# Mutating a nanobody against Neorickettsia thioredoxin

The target is thioredoxin from Neorickettsia: MDLITELKPTDRIALEDDQLSIVEFYLPTCKACNNFASTYEELAQENQEVKFYKMNVTSSKGESPSQTWKVRAVPTVAVFAGSVSPDNELARILGNKPKETIQRLLEEYKPS

The starting nanobody, numbered sequentially along its chain: EVQLVESGGGLVQAGGSLRLSCVASGIDLIDSSQAWYRQPPGNERDWVATIYKTRTKYADSVKGRFTVSRDNAKNTLYLQMNSLEPEDTATYYCWDYEEEIWGQGTLVTVSS

Backbone model:
């Protein structure tokens, strides 16, 4: 639970260049996102060298987080090394995917 | 039907080059992450490279020699392999993270 940090859509996170992080983009009313939550928590526990975030992409007046972060479906996970910002996304996976699929992507981007 | 079809494999002398293709049908490759993997004879599949939009990541063993690219108009993923070594001998597969599918593979044999 404490391993996953909620981000505001306006947050930009500066981390060391070799720090791997992952962000789940979600909506509170999304059933697939709710079903994905246990998978994401397991990934966070098993990959504590990776920083895990989640971001609610609900639109508000004057703000469209899904447009800013290019999110077309939820849940979506995106991988970053160093800065967490819309311009620095390295890869993403759309949809509620098995833990093994997300783990495979994380392994590709972990420092050797 | 969603399908990935690899081609371009063959026999090549060490130091030579090959360009592999992976043609996708029934799925658009755009806005998804794709990867190349390879399976040396008698071994597990090893990650080679991943592409997301214009961002690429390579396994250390192929970095500087291999280049992954994508032609969105042709819905085709490419792997340019230069300075081939006998250790590059493998069946090469493309993988799509959204559909979680593999192609049938294309064999590359590098002779000394």
């Amino acid at each position: 639970m404490d391993l996953i940090t909620e981000l505001k859509p306006t947050d930009r996170i500066a981390l060391e260049d070799d720090q791997l992080s992952i962000v789940e983009f979600y909506l509170p009313t999304c059933k697939a996102c709710n079903n994905f939550a246990s998978t994401y928590e397991e990934l966070a526990q098993e990959n504590q060298e990776v920083k895990f975030y989640k971001m609610n992409v609900t639109s508000s007046k004057g703000e469209s987080p899904s447009q800013t972060w290019k999110v077309r479906a939820v849940p979506t996970v995106a991988v970053f090394a160093g800065s967490v910002s819309p311009d620095n996304e390295l890869a993403r996976i759309l949809g509620n995917k098995p833990k093994e699929t997300i783990q495979r992507l994380l392994e590709e981007y972990k420092p050797s | 039907e969603v399908q990935l079809v690899e081609s371009g494999g063959g026999l090549v002398q060490a130091g030579g080059s090959l360009r592999l293709s992976c043609v996708a049908s029934g799925i658009d490759l755009i806005d998804s992450s794709q990867a190349w993997y390879r399976q040396p004879p008698g071994n597990e599949r090893d990650w080679v490279a991943t592409i997301y939009k214009t961002r690429t990541k390579y396994a250390d063993s192929v970095k500087g020699r291999f280049t992954v690219s994508r032609d969105n108009a042709k819905n085709t993923l490419y792997l340019q392999m230069n300075s081939l070594e006998p250790e590059d001998t493998a069946t090469y597969y493309c993988w799509d993270y959204e559909e979680e599918i593999w192609g049938q593979g294309t064999l590359v044999t590098v002779s000394s």

Every structure and binding effect here is a computed prediction, not a measurement.

## E98Q

Is the E98Q mutant predicted to be the better binder? Yes, it is. In CDR3, E98 hydrogen-bonds through its backbone to target K97. Glutamine keeps that bond, rests against target L94 and hydrogen-bonds to its backbone. A neutral amide can donate a hydrogen bond where a carboxylate cannot, which may explain the gain, although contacts elsewhere shift too. This mutant becomes the parent sequence.

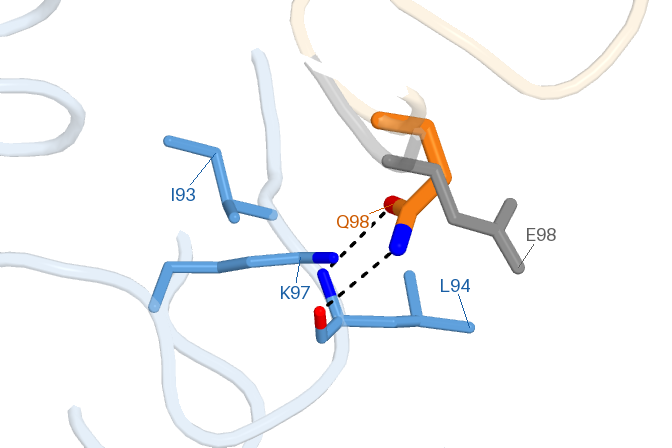
E98Q beside target I93, L94 and K97, with the old side chain gray, the new one orange and the target's residues blue. In every panel, a dashed line is a polar contact in that particular model; only those that persist from model to model count as bonds in the text.

## Y52N and Y97F

Is Y52N with Y97F an upgrade? No, it is predicted to be a large downgrade. In the parent sequence, Y52 in CDR2 lies along target E89 through R92 and hydrogen-bonds to E89. Y97 in CDR3 sits against the target helix, hydrogen-bonding to E108 and the backbone of R104 and L105. The mutant cannot be placed reliably on the target, and either mutation could be responsible.

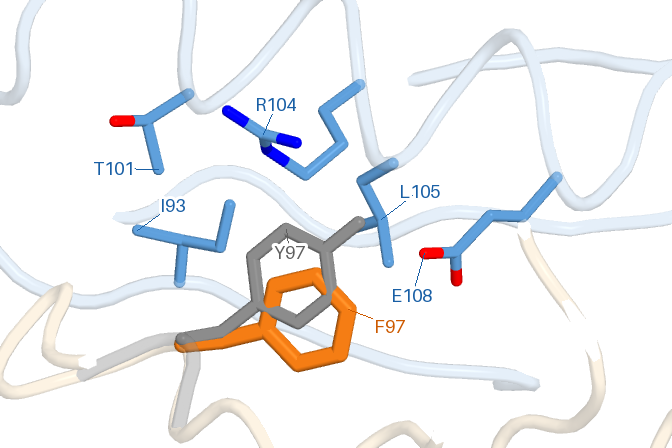
Y97F, laid onto the parent sequence's pose, near target T101, R104, L105 and E108.

## Y97F

Does Y97F alone bind more tightly than the parent sequence? No, it is predicted to bind far less tightly, again without a dependable pose. Phenylalanine keeps the ring but lacks the hydroxyl, so this pocket beside target E108 probably needs a polar tip as well as bulk.

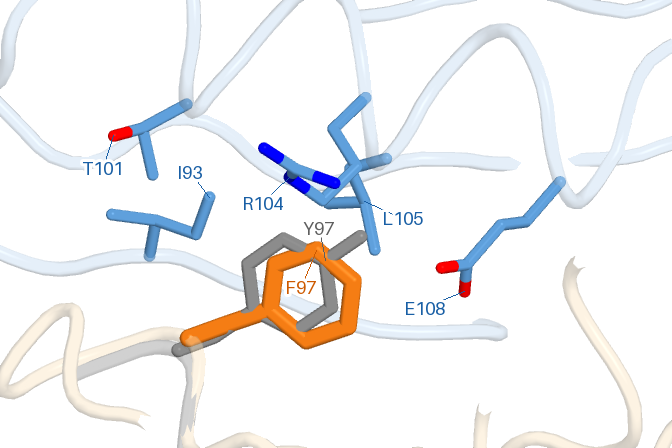
Y97F among target I93, T101, R104, L105 and E108.

## R55K and Q98E

Is R55K with Q98E predicted to be the better binder? No, it comes out worse. In CDR2, lysine keeps arginine's contact with target L90 but loses its hydrogen bond to the D87 backbone. Restoring glutamate at binder position 98 trades the L94 backbone bond for a salt bridge with target R72. That reversal is a plausible culprit given the E98Q result, though the mutations arrive together.

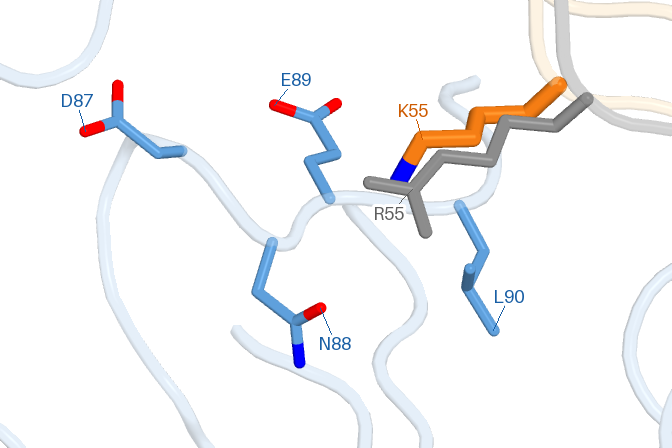
R55K near target D87, N88, E89 and L90.

## Y97R

Is Y97R an upgrade? No, it is a predicted downgrade. Arginine forms a salt bridge with target E108 and touches I93 and L105, but gives up tyrosine's packing with T101 and R104 and its bonds to the helix backbone. A polar tip apparently preserves the pose without replacing the ring's fit.

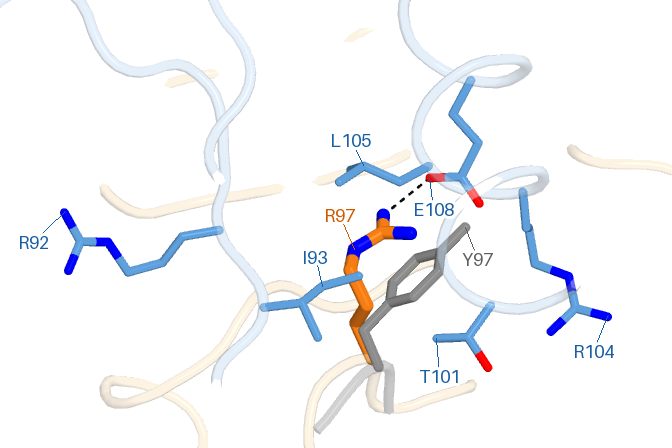
Y97R among target I93, T101, R104, L105 and E108.

## T50S

Does T50S bind more tightly than the parent sequence? No, the modeled binding is weaker. T50 in CDR2 hydrogen-bonds to target E108 and leans against Y109. Serine keeps the bond but loses the Y109 contact here, suggesting that threonine's methyl group makes for a snugger fit.

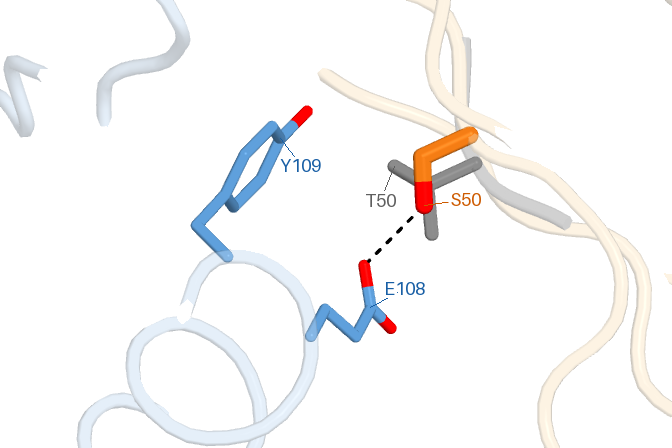
T50S beside target E108 and Y109.

## T50R

Is T50R predicted to be the better binder? No, it is far worse, with no reliable placement on the target. Arginine could in principle pair with target E108, but it is probably too long for the space threonine fills against Y109.

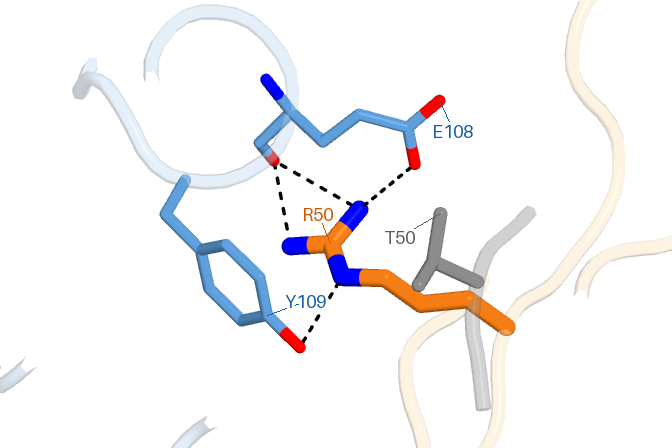
T50R beside target E108 and Y109.

## Y52L

Is Y52L an upgrade? No, the prediction is a steep downgrade, and the pose becomes uncertain. Leucine is hydrophobic, but it offers neither tyrosine's flat face for the target strand nor a hydroxyl for target E89. Either loss could matter.

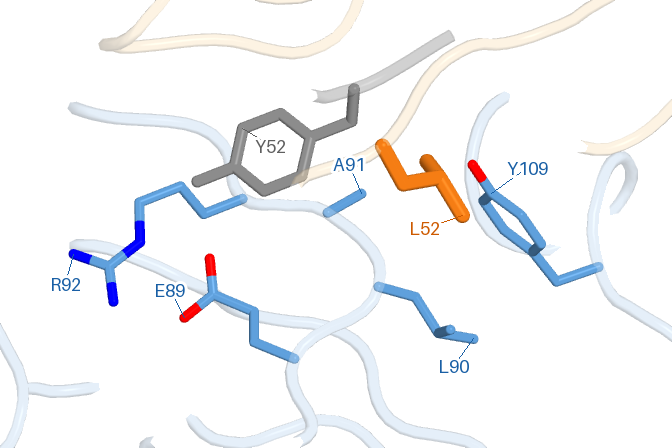
Y52L near target E89, L90, A91, R92 and Y109.

## E100D

Does E100D bind more tightly than the parent sequence? No, it is expected to bind much less tightly, and no trustworthy pose emerges. E100 in CDR3 nestles against target P98 and T101 and hydrogen-bonds to T101. Aspartate has the same charge but is one carbon shorter, so reach seems to count.

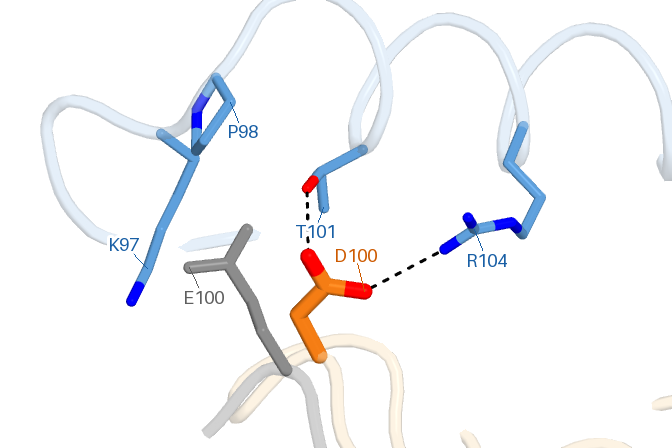
E100D near target K97, P98, T101 and R104.

## Y52Q and W95Y

Is Y52Q with W95Y predicted to be the better binder? No, it is much worse and lacks a convincing pose. Glutamine removes the ring lying along the target strand, while tyrosine shrinks the CDR3 side chain resting on target R104. The result fits a need for Y52, but W95Y may contribute.

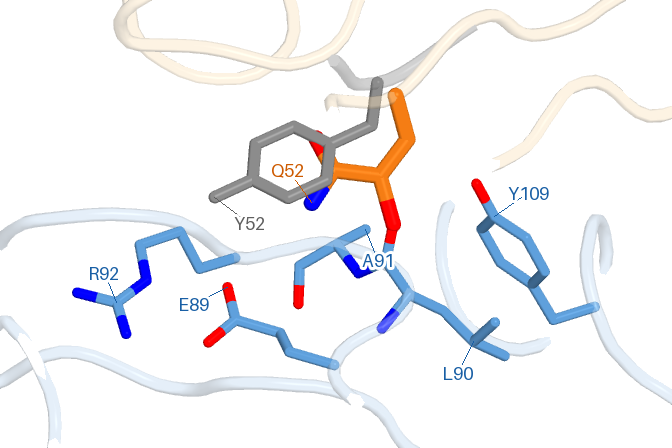
Y52Q near target E89, L90, A91, R92 and Y109.

## D28S and R55K

Is D28S with R55K an upgrade? Yes, it is a predicted upgrade. Binder position 28, in CDR1, has no lasting target contact as either residue. K55 again stays against target L90 and drops the D87 backbone bond. The contacts don't explain the gain, and neither mutation can take the credit alone. Both join the parent sequence.

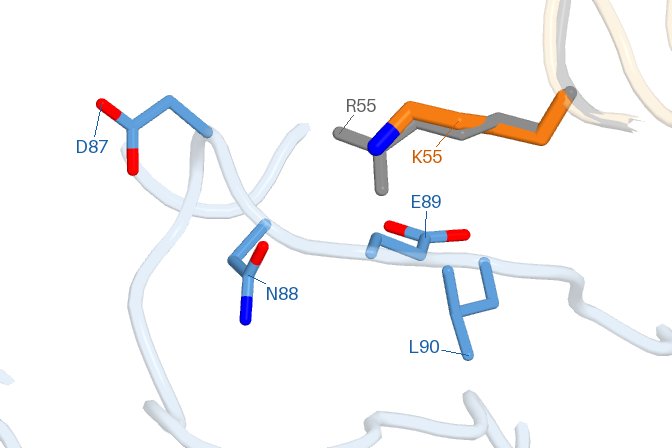
R55K near target D87, N88, E89 and L90.

## S33T

Does S33T bind more tightly than the parent sequence? Yes, tighter binding is predicted. S33 in CDR1 only grazes target A91 and R92, whereas threonine hydrogen-bonds to the R92 backbone. Binder Y52 also gains a hydrogen bond to R92. Threonine's branched side chain may hold its hydroxyl more steadily toward the strand. S33T is carried forward.

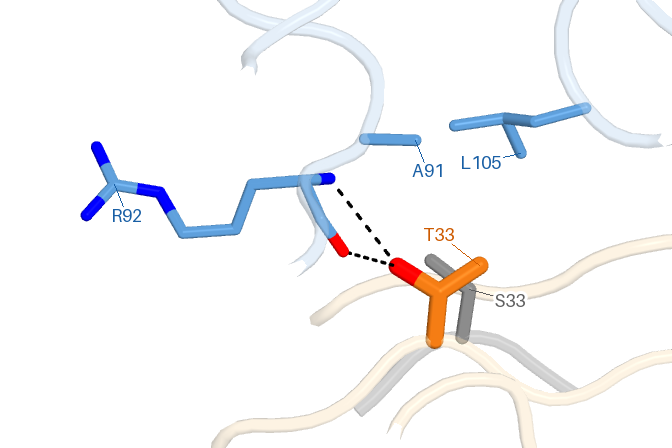
S33T near target A91, R92 and L105.

## K57P and Y97R

Is K57P with Y97R predicted to be the better binder? No, it is far worse and cannot be positioned with confidence. K57 in CDR2 lies against target Y109 and hydrogen-bonds to the backbone of E108 and Y109. Proline cannot donate such bonds and constrains the binder's backbone. Y97R alone kept a pose in an earlier parent sequence, so proline probably adds to the damage.

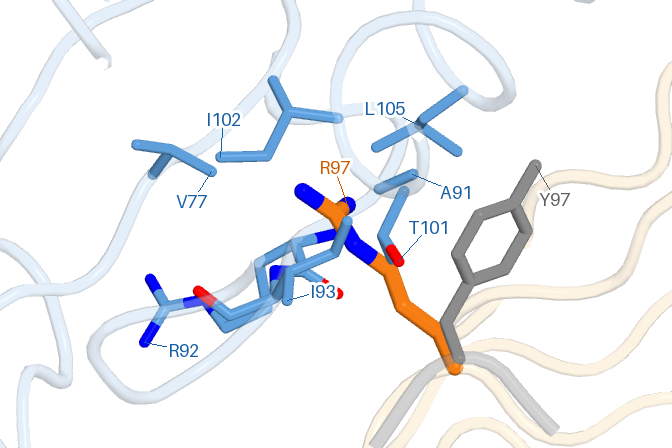
Y97R, laid onto the parent sequence's pose, near target R92, I93, T101 and L105.

## T50S and W95L

Is T50S with W95L an upgrade? No, it is modeled as a downgrade. Serine keeps the bond to target E108 and this time also touches Y109, while leucine only brushes target R104. Tryptophan's broad ring likely suits that arginine better, but T50S was already unfavorable alone, so the blame cannot be divided.

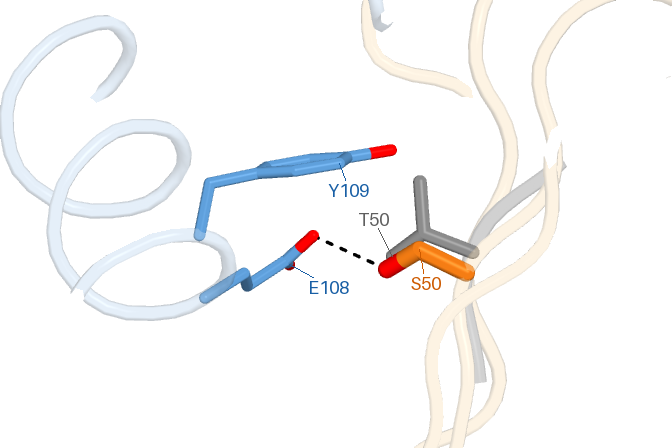
T50S beside target E108 and Y109.

## T50V

Does T50V bind more tightly than the parent sequence? No, it is predicted to bind less tightly. Valine has threonine's shape and touches target E108 and Y109, but cannot hydrogen-bond to E108. Taken with the serine and arginine mutants, this suggests the site wants both a hydroxyl and a compact, branched shape.

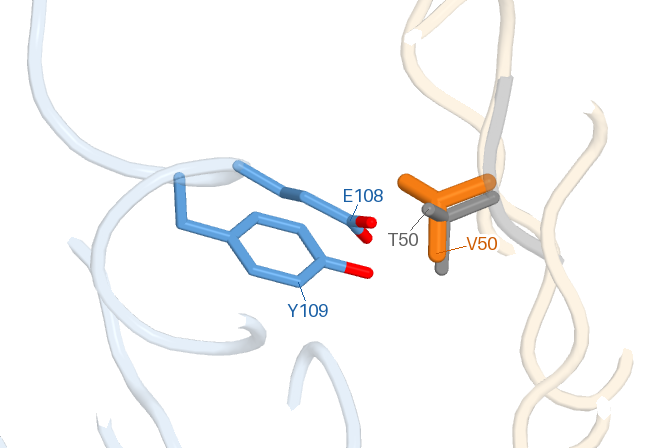
T50V beside target E108 and Y109.

## D31L

Is D31L predicted to be the better binder? No, it fares worse. D31 in CDR1 only skims target L94 in the parent sequence, and leucine makes just glancing contact with R72 and L94. These contacts explain little. Aspartate did form a salt bridge with target R72 in the starting design, so the lost charge may matter.

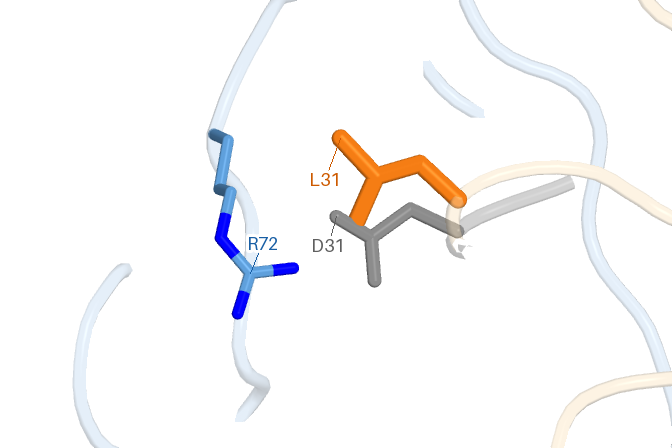
D31L near target R72.

## I30E and Q34L

Is I30E with Q34L an upgrade? Yes, the prediction is an upgrade, and both mutations are kept. Neither CDR1 position has a consistent target contact before or after. An indirect effect on the loop's shape is possible, but the contacts offer no explanation and the two effects cannot be separated.

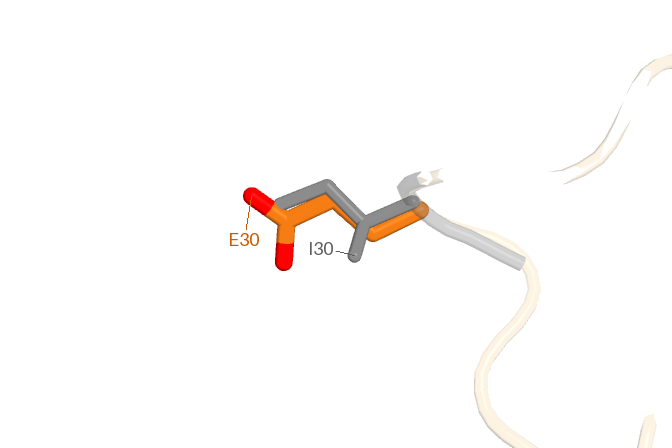
I30E, with no target residue close enough to be drawn.

## What this target wants

The best design carries D28S, I30E, S33T, Q34L, R55K and E98Q. It is predicted to bind far better than the starting nanobody, with a confidently modeled interface.

Its sequence is: EVQLVESGGGLVQAGGSLRLSCVASGISLEDSTLAWYRQPPGNERDWVATIYKTKTKYADSVKGRFTVSRDNAKNTLYLQMNSLEPEDTATYYCWDYQEEIWGQGTLVTVSS

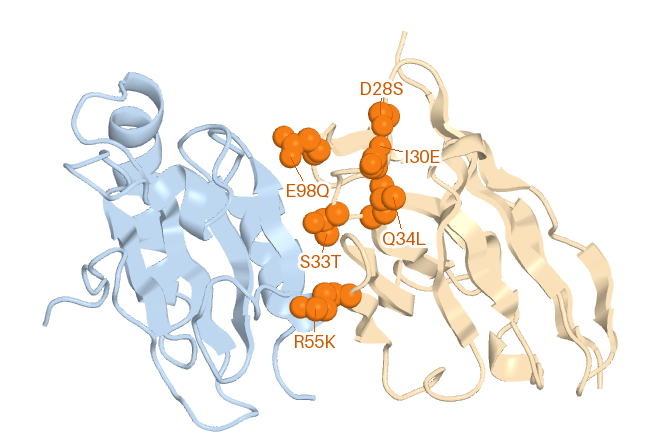
The final complex, with the target pale blue, the binder pale orange and side chains that differ from the start as orange spheres.

On the target's helix, the predictions favor hydrogen-bonding partners around E108, supplied by binder Y37, W47, T50 and Y97. Position 97 does best with tyrosine's ring and hydroxyl together, and position 50 with threonine. Binder E100 appears to need its full length beside target P98 and T101, and it also pairs with K97 in the final model. Binder W95 and W102 cover target R104, and K57 holds the helix's end, though none of these three was mutated alone.

Along the target's strand, the predictions favor tyrosine at binder position 52, with T33 and Q98 hydrogen-bonding to the backbone of target R92 and L94. They also prefer aspartate to leucine at binder position 31, near target R72.

The changes to avoid, by these models, are removing the hydroxyl at binder position 50 or 97, shrinking or greatly enlarging T50, shortening E100 and giving up the ring of Y52. Proline at position 57 is also suspect. Even conservative swaps such as Y97F and E100D carry a large predicted cost.